# Mutations in an antibody Fv against Microviridae VP5

Target, VP5 from an unclassified Microviridae virus (possibly a single domain): MTLEIYAIKDELAGTFGNLMIMNPKVVQRTFKWLTAETEKADCDDKRIYKMGIYDNETGQIQSQTPELVYNMEQEKKAMEEK

Starting Fv, heavy-chain and light-chain variable domains: VH: DVQLQESGPSLVKPSQTLSLTCSVTGDSINSKSWSWIRKFPGNRLEYMGYVNSDGSTYYNPSLKSRISITRDTSKNQYYLDLNSVTTEDTATYYCANGFGRYWGQGTLVTVSA VL: DIVLTQSPATLSVTPGNSVSLSCRASQSVDYGLHWYQQKSHESPRLLIKFVFFLDSGIPSRFSGSGSGTDFTLSINSVETEDFGMYFCQQRGKKPYTFGGGTKLEIK

Here is the predicted structure of the unmutated complex.
Amino acid sequence: MTLEIYAIKDELAGTFGNLMIMNPKVVQRTFKWLTAETEKADCDDKRIYKMGIYDNETGQIQSQTPELVYNMEQEKKAMEEK
Amino acid sequence: DVQLQESGPSLVKPSQTLSLTCSVTGDSINSKSWSWIRKFPGNRLEYMGYVNSDGSTYYNPSLKSRISITRDTSKNQYYLDLNSVTTEDTATYYCANGFGRYWGQGTLVTVSA
Amino acid sequence: DIVLTQSPATLSVTPGNSVSLSCRASQSVDYGLHWYQQKSHESPRLLIKFVFFLDSGIPSRFSGSGSGTDFTLSINSVETEDFGMYFCQQRGKKPYTFGGGTKLEIK
């Protein structure tokens, strides 16, 4: 099964946090729930990037240039405006 | 900044109603959900239920005939009522925000004759 | 109800060593698995939400992994302040349930 590798970047600090290996089929819903359950101050400057893929049958890891997949700050602001 | 504090009796007799208050400061209770959790002797935790921002409630089915969670938005408080208690309801009772980041200090309630 | 089974019940470790705590669910909870620490006479402290995500102010020596039914909390280089009880909680399916806990104690 091909999994995807993600990390949250603190854009103010310029650093990525821990790698998270996740099933891509459910990640967008999970990121939305995470953002809803996170206080606005902790969402500020936070964006989630795809860092690569991991095939758990072959053991192959393929890195990539970090690709933005979810903006916690922007999504939290949108949630609070509704 | 968000603080929660439980208050109520520490001793309740069997068959009575256990009534607790959670006082919330640093946030409005009508904008979020708020829960009650209890910890039994022996470190077993039970999620009892919550009240939503719109006033709707959820109760653990194991308690649904005995539990009521209400709120008073003017006092920024919410409440637990547990009817017909027995010694098995002896526990430390916690109030907490809905996603469990902020907890009260807990209050031990002993049910004893 | 979804039963969460934590193992081991007690884990003895010398400070500076690393540990892993297990939580297994009787049914899939996807990523709706959270970890709490509770020290004696204190309220539970949220450590990790949604399997991976450290709550604000939690040291980076804590990490989480897993999905579905099999979850792990790891602590790299255990410090003396880390001793206490650890509980997993699922919020993927009502009723929300807790694991029985793992006691982390000094060896």
């Amino acid at each position: 099964m091909t999994l995807e590798i993600y990390a949250i970047k603190d854009e103010l600090a310029g650093t990525f946090g821990n790698l998270m290996i996740m099933n891509p089929k459910v990640v967008q819903r999970t990121f939305k729930w995470l953002t809803a359950e996170t206080e606005k101050a902790d969402c500020d400057d936070k964006r989630i990037y795809k860092m690569g893929i991991y095939d758990n049958e072959t053991g192959q890891i393929q890195s990539q240039t970090p690709e933005l997949v979810y903006n916690m700050e922007q999504e939290k602001k949108a949630m609070e405006e509704k | 900044d968000v603080q929660l504090q439980e208050s109520g009796p520490s001793l309740v007799k069997p068959s009575q109603t256990l009534s607790l208050t959670c006082s919330v400061t640093g946030d409005s209770i009508n904008s979020k959900s708020w829960s009650w959790i209890r910890k039994f002797p022996g470190n077993r935790l039970e999620y009892m239920g919550y009240v939503n921002s719109d006033g709707s409630t959820y109760y653990n089915p194991s308690l649904k005939s005995r539990i009521s969670i209400t709120r008073d938005t003017s006092k920024n408080q919410y409440y637990l009522d547990l009817n017909s208690v027995t010694t098995e309801d002896t526990a430390t009772y916690y109030c907490a925000n809905g996603f469990g980041r902020y907890w009260g200090q807990g209050t031990l309630v002993t049910v004893s004759a | 109800d979804i039963v969460l089974t934590q193992s081991p019940a007690t884990l003895s470790v010398t400070p500076g060593n690393s540990v892993s705590l297990s939580c297994r669910a009787s049914q899939s909870v996807d990523y709706g698995l959270h970890w709490y620490q509770q020290k004696s006479h204190e309220s539970p402290r949220l450590l990790i939400k949604f399997v991976f995500f450290l709550d604000s102010g939690i040291p980076s020596r804590f990490s989480g992994s897993g999905s579905g039914t099999d979850f792990t909390l790891s602590i790299n280089s255990v410090e003396t302040e880390d001793f206490g009880m650890y509980f997993c909680q699922q919020r993927g399916k009502k009723p929300y349930t807790f694991g029985g806990g793992t006691k982390l104690e000094i060896k």

The site on VP5 combined a hydrophobic patch (Ile8, Met20, Met22, Val26, Trp33 and Leu34) with polar and charged residues, including Arg29, Thr38 and the acidic Glu37, Glu39 and Asp42. Light-chain CDR-L1 and CDR-L2 covered the patch, while heavy-chain CDR-H3 faced the acidic residues. Numbering is sequential along each chain and follows no antibody scheme.

All structures and outcomes here were computed, not measured, so the effects are plausible but unverified predictions. The starting design served as the current lead until a variant improved on it.

1. In the light-chain Lys49Tyr variant, predicted binding was weaker than in the current lead. This framework lysine had rested against target Leu34 and hydrogen-bonded to Thr38. Tyrosine kept only the Leu34 contact, suggesting that a ring could stand in for lysine's aliphatic stem but not for its polar tip.

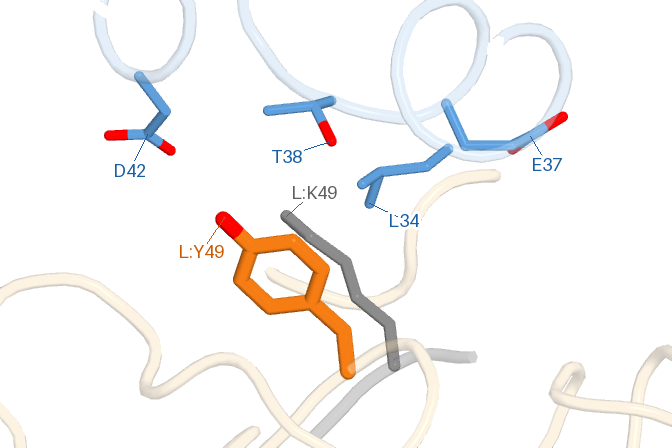
Light-chain Lys49Tyr with target Leu34, Glu37, Thr38 and Asp42, showing the old side chain in gray, the new in orange and target residues in blue. Each close-up shows one of several predicted models, with close polar atoms joined by dashes; the text follows the consensus of the predictions, so the two can differ.

2. Light-chain Tyr31Ser was predicted to be strongly unfavorable for binding. In CDR-L1, the tyrosine had lain across target Met22, Asn23, Val26 and Thr30 and hydrogen-bonded to the Asn23 backbone. Serine reached only Thr30, and its new hydrogen bond there apparently could not make up for the lost contacts.

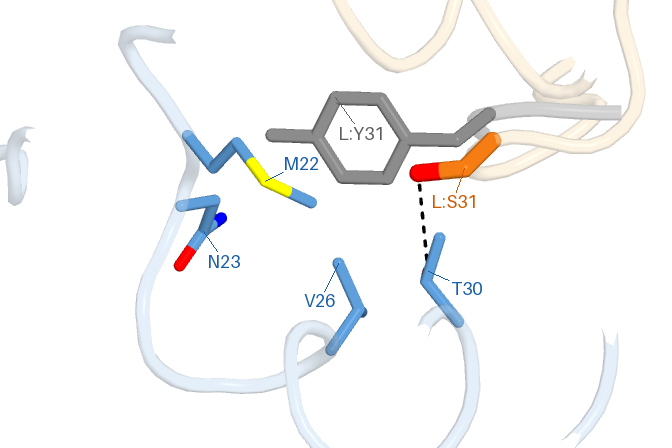
Light-chain Tyr31Ser with target Met22, Asn23, Val26 and Thr30.

3. With light-chain Tyr31Asp/Lys49Leu, modelled binding was far down on the current lead. Aspartate only grazed the tyrosine's former partners, and leucine kept target Leu34 without bonding to Thr38. The Fv also shifted: among other changes, heavy-chain Arg101 traded its salt bridge with target Asp42 for a hydrogen bond to the Glu37 backbone. Either mutation could have contributed.

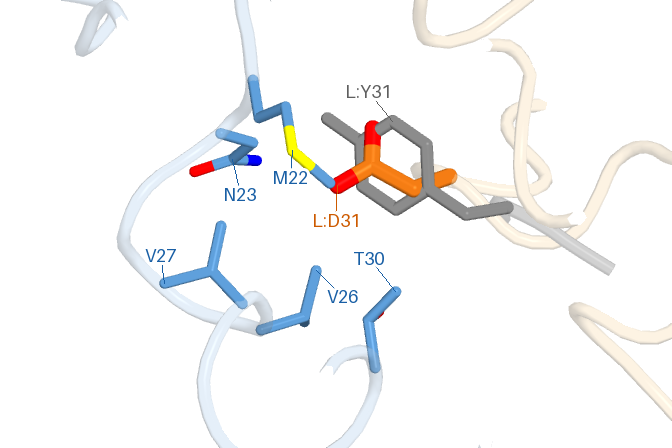
Light-chain Tyr31Asp with target Met22, Asn23, Val26, Val27 and Thr30.

4. Judged against the current lead, light-chain Lys49Thr conferred diminished predicted binding. Threonine hardly reached target Leu34 and made no hydrogen bond to Thr38. Although polar, it was probably too short to do either of lysine's jobs.

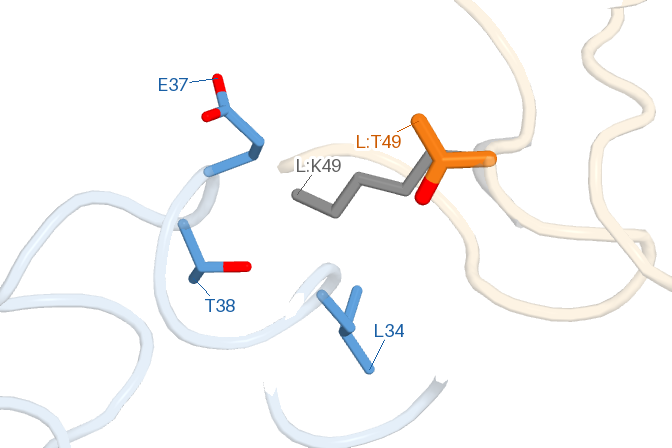
Light-chain Lys49Thr with target Leu34, Glu37 and Thr38.

5. For the binder carrying light-chain Tyr31Asp alone, computed association was disfavored relative to the current lead. Aspartate merely brushed target Met22, Val26 and Thr30, and the bond to the Asn23 backbone disappeared. A short, charged side chain seemed ill suited to this largely nonpolar surface, though the contacts did not explain why it cost less than serine.

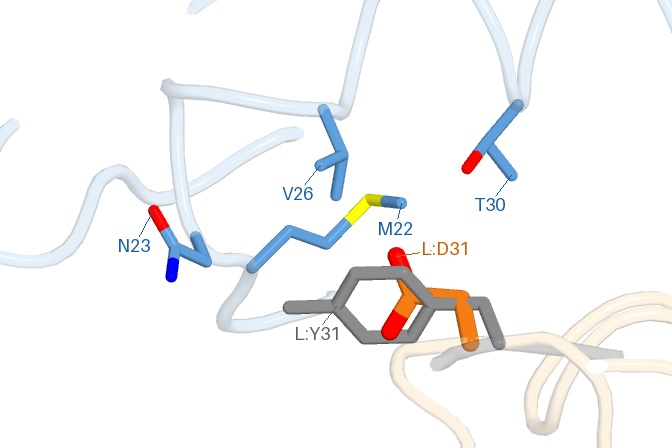
Light-chain Tyr31Asp with target Met22, Asn23, Val26 and Thr30.

6. The predicted interaction between the target and the light-chain Phe52Trp variant suffered. In CDR-L2, tryptophan lay against target Met20 and Met22 as phenylalanine had, and light-chain Lys49 added packing against target Thr38. The larger ring found no new partner, but nothing in the contacts clearly accounted for the loss.

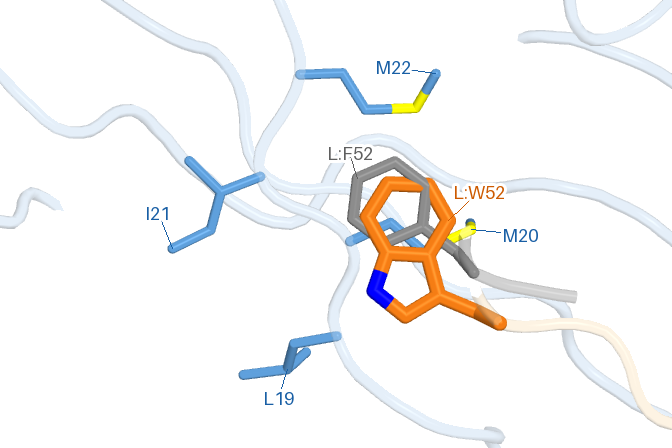
Light-chain Phe52Trp with target Leu19, Met20, Ile21 and Met22.

7. In the light-chain Tyr31Leu/Phe53Tyr variant, predicted binding was far weaker than in the current lead. The Fv could not be placed reliably, leaving its new contacts unknown. Leucine lacked the hydroxyl that had bonded to target Asn23, while the new CDR-L2 tyrosine added one where Phe53 had met the nonpolar target residues Ile8, Met20, Phe31 and Leu34. Either change might have been costly.

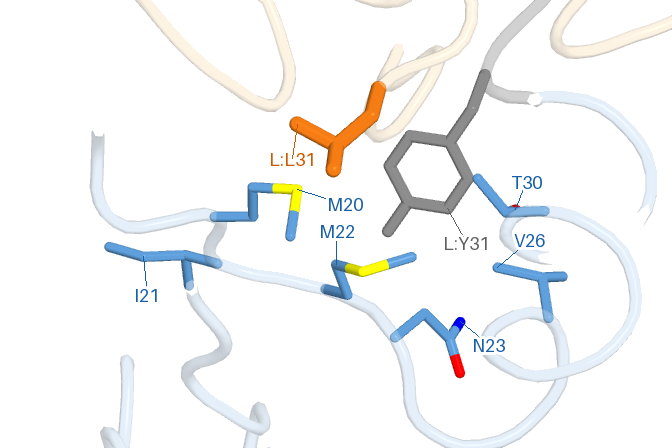
Light-chain Tyr31Leu with target Met20, Ile21, Met22, Asn23, Val26 and Thr30.

8. Light-chain Phe52Met was computed to be unfavorable for binding. Methionine retained target Met20 and Met22, and light-chain Phe53 gained contact with target Met22. Since tryptophan had also kept these partners and fared worse, phenylalanine's particular size and rigidity may have mattered, although the contacts alone did not show this.

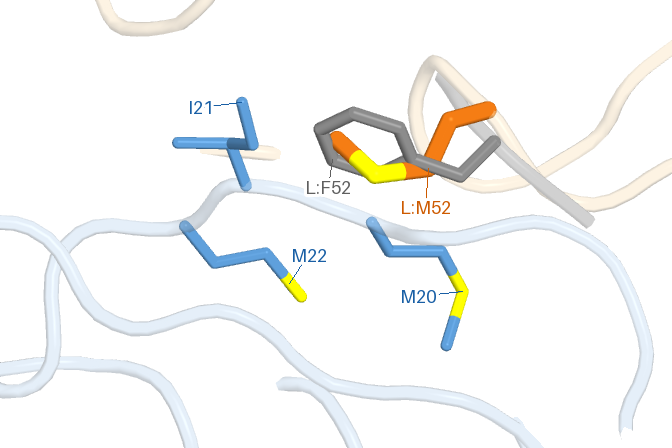
Light-chain Phe52Met with target Met20, Ile21 and Met22.

9. With heavy-chain Phe99His/light-chain Phe53Tyr, predicted binding fell far below the current lead, and no dependable binding geometry emerged. Phe99, in CDR-H3, had leaned on target Glu37, and Phe53 had covered the hydrophobic patch. Both rings became more polar. Phe53Tyr was shared with trial 7, which made it a suspect without isolating it.

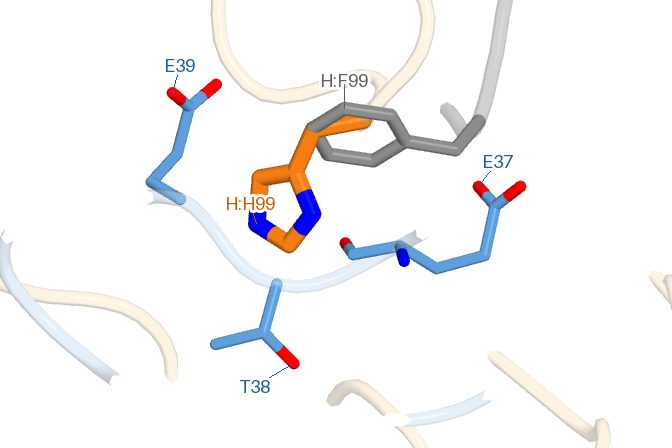
Heavy-chain Phe99His with target Glu37, Thr38 and Glu39.

10. Judged against the current lead, light-chain Asp55Glu/Gly92Phe conferred improved predicted binding. Asp55, in CDR-L2, had sat near the like-charged target Asp42, whereas glutamate made no lasting contact. In CDR-L3, phenylalanine reached target Trp33, which glycine had not engaged. Added aromatic packing, eased repulsion or both could explain the gain. This variant became the current lead.

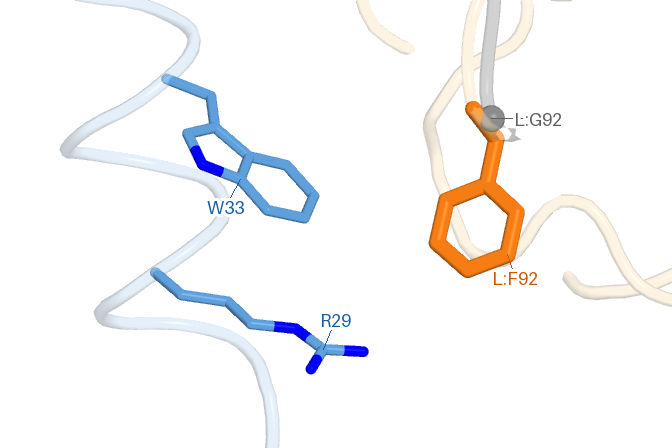
Light-chain Gly92Phe with target Arg29 and Trp33.

11. For the binder carrying light-chain Asp30Phe/Tyr31Ala, modelled association was heavily disfavored relative to the current lead. The complex was too uncertain to assign contacts. The mutations removed both the carboxylate that had paired with target Arg29 and the ring that had spanned Met22, Val26 and Thr30, probably stripping CDR-L1 of its hold.

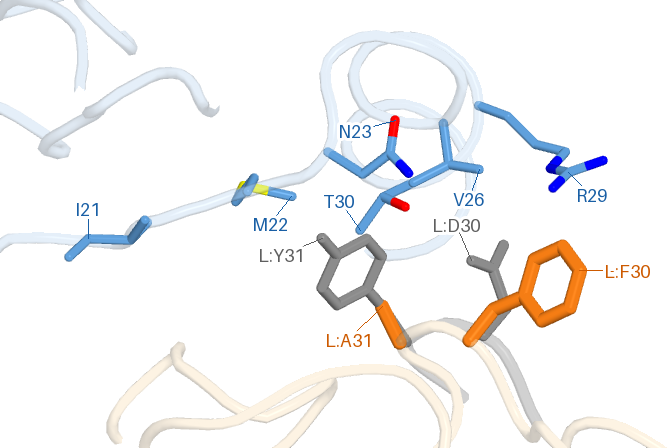
Light-chain Asp30Phe/Tyr31Ala with target Ile21, Met22, Asn23, Val26, Arg29 and Thr30.

12. The computed interaction between the target and the light-chain Asp30Ser/Ser56Glu variant suffered. Ser30 gave up the salt bridge to target Arg29 and only skimmed Val26. In CDR-L2, Glu56 pressed a negative charge against target Asp42, which serine had scarcely met.

Elsewhere, light-chain Glu55 neared target Asp42, light-chain Arg91 lost a salt bridge to target Glu37, and light-chain Phe92 left target Trp33. A new salt bridge from heavy-chain Lys32 to target Glu39 did not compensate. Poorer charge matching at either mutated position was a plausible cause.

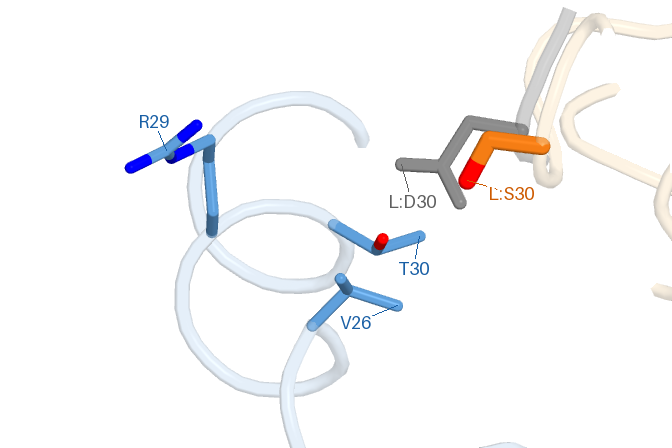
Light-chain Asp30Ser with target Val26, Arg29 and Thr30.

13. In the heavy-chain Ser53Tyr/light-chain Asp30Glu variant, predicted binding was stronger than in the current lead. Heavy-chain position 53, in CDR-H2, had no consistent target contact before or after, and glutamate preserved the salt bridge to target Arg29. Its extra reach may have eased that pairing, but the contacts did not explain the gain or assign it to one mutation. Both were carried forward.

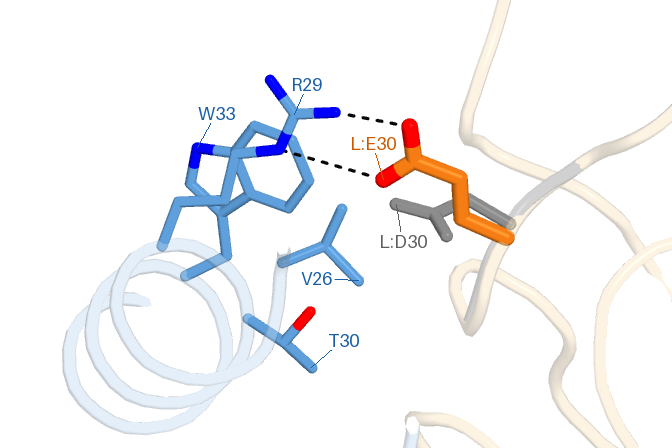
Light-chain Asp30Glu with target Val26, Arg29, Thr30 and Trp33.

14. Heavy-chain Tyr102Phe/light-chain Lys49Ser was predicted to be strongly unfavorable for binding. In CDR-H3, either ring at position 102 made only glancing contact with target Glu39. Serine lost the bond to target Thr38 and most of the Leu34 packing, while heavy-chain Lys32 and Arg101 gained polar contacts with target Glu39 and Glu37, respectively. Earlier trials pointed to the missing lysine, though this pair did not isolate it.

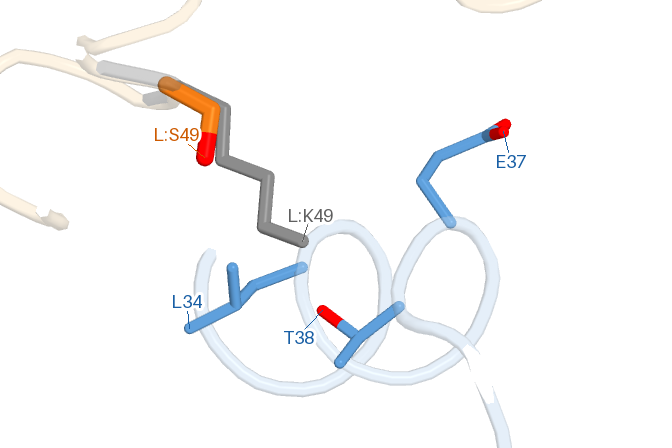
Light-chain Lys49Ser with target Leu34, Glu37 and Thr38.

15. With light-chain Phe52Leu/Phe53Arg, computed binding was sharply down on the current lead, and the Fv had no trustworthy placement. Together the two rings had covered target Ile8, Met20, Met22 and Leu34. Shrinking one and replacing the other with a charged side chain probably spoiled the match to this nonpolar surface.

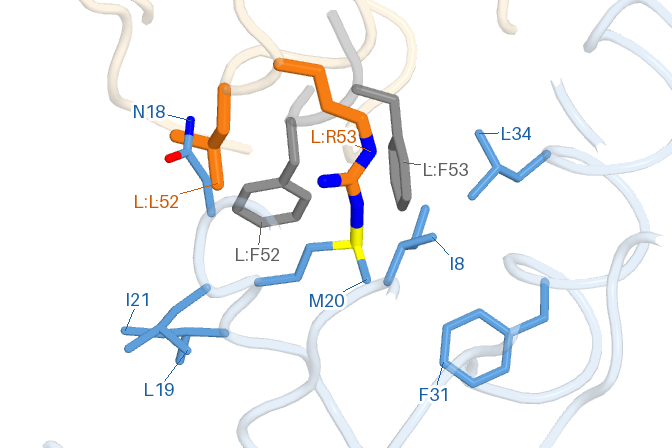
Light-chain Phe52Leu/Phe53Arg with target residues including Ile8, Met20, Phe31 and Leu34.

16. Judged against the current lead, light-chain Lys49Tyr/Phe92Gly conferred greatly diminished predicted binding. Tyrosine again kept target Leu34 but lost the Thr38 bond, and glycine left Trp33 almost untouched. New salt bridges from heavy-chain Lys32 and Arg101 to target Glu39 did not rescue it. The drop exceeded that of Lys49Tyr alone, suggesting that Phe92 contributed, although the two trials began from different leads.

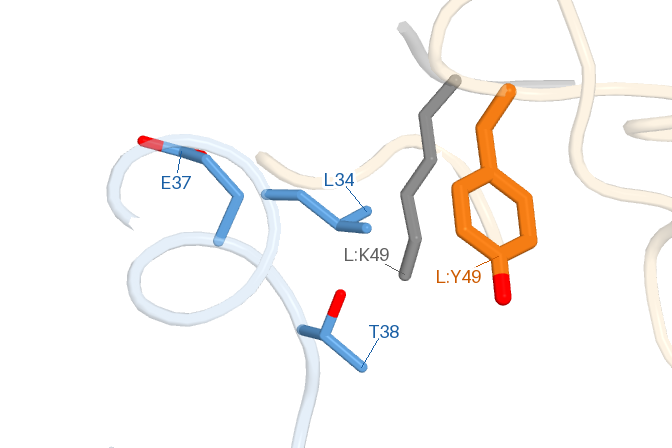
Light-chain Lys49Tyr with target Leu34, Glu37 and Thr38.

17. For the binder carrying light-chain Phe53Asp, predicted association was strongly disfavored relative to the current lead. Phenylalanine had nestled against target Ile8, Met20 and Leu34, whereas the variant yielded no reliable complex. Burying a carboxylate there would probably have stripped it of water without offering a polar partner.

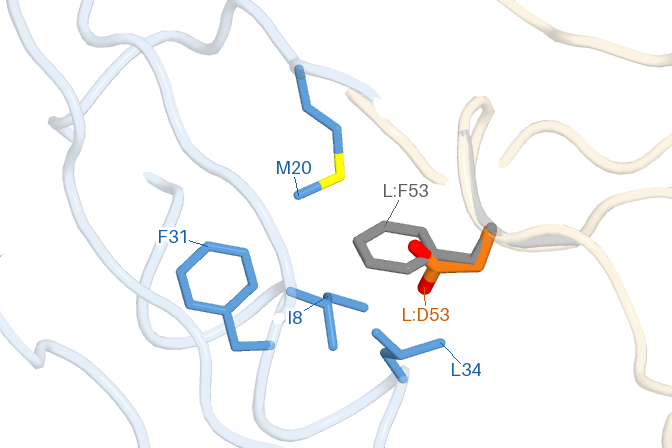
Light-chain Phe53Asp, laid onto the earlier design's pose, with target Ile8, Met20, Phe31 and Leu34.

18. The modelled interaction between the target and the light-chain Phe53Val variant benefited. Valine kept target Ile8 and Leu34 but gave up Met20, and light-chain Glu55 came close to the like-charged target Asp42. These contacts did not explain the gain, though a compact hydrophobic side chain may have fitted more easily than the ring. The mutation was kept.

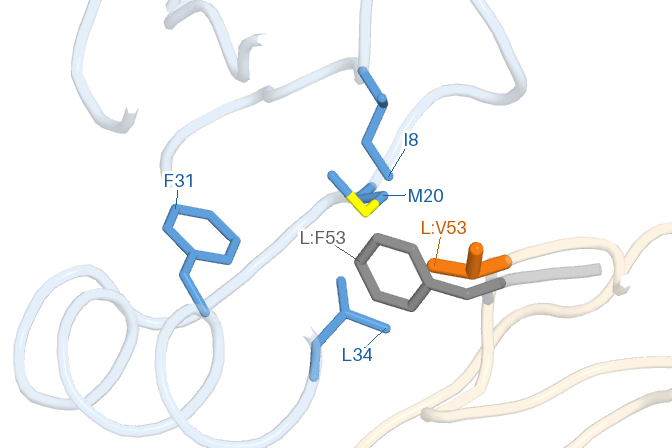
Light-chain Phe53Val with target Ile8, Met20, Phe31 and Leu34.

The best design overall came from trial 18: VH: DVQLQESGPSLVKPSQTLSLTCSVTGDSINSKSWSWIRKFPGNRLEYMGYVNYDGSTYYNPSLKSRISITRDTSKNQYYLDLNSVTTEDTATYYCANGFGRYWGQGTLVTVSA VL: DIVLTQSPATLSVTPGNSVSLSCRASQSVEYGLHWYQQKSHESPRLLIKFVFVLESGIPSRFSGSGSGTDFTLSINSVETEDFGMYFCQQRFKKPYTFGGGTKLEIK

It carried heavy-chain Ser53Tyr and light-chain Asp30Glu/Phe53Val/Asp55Glu/Gly92Phe. Its predicted binding was far better than that of the starting design, and its interface was modelled with confidence.

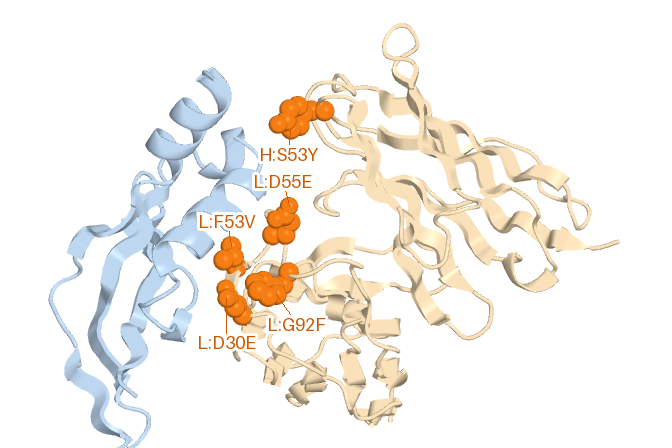
The whole final complex, with the target in pale blue, the binder in pale orange and side chains that differ from the start as orange spheres.

The predictions favored an interface carried mainly by the light chain. Three light-chain residues outperformed every replacement tried: Tyr31, with a ring over target Met22, Val26 and Thr30 and a hydrogen bond to the Asn23 backbone; Lys49, long enough to cross target Leu34 and bond to Thr38; and Phe52, against target Met20 and Met22. Light-chain position 53 did best with a nonpolar side chain against target Ile8 and Leu34, valine surpassing phenylalanine.

Paired mutations gave less direct support for an acid at light-chain position 30, facing target Arg29, and a ring at light-chain position 92, facing target Trp33. In the final model, heavy-chain Phe99 rested on target Ala36 and Glu37, while heavy-chain Arg101 and light-chain Arg91 formed salt bridges with target Asp42 and Glu37, respectively. Neither arginine was mutated.

The predictions argued against shortening light-chain Tyr31 or Lys49 and against placing charge on the hydrophobic patch. More tentatively, they disfavored tyrosine at light-chain position 53 and additional negative charge beside target Asp42.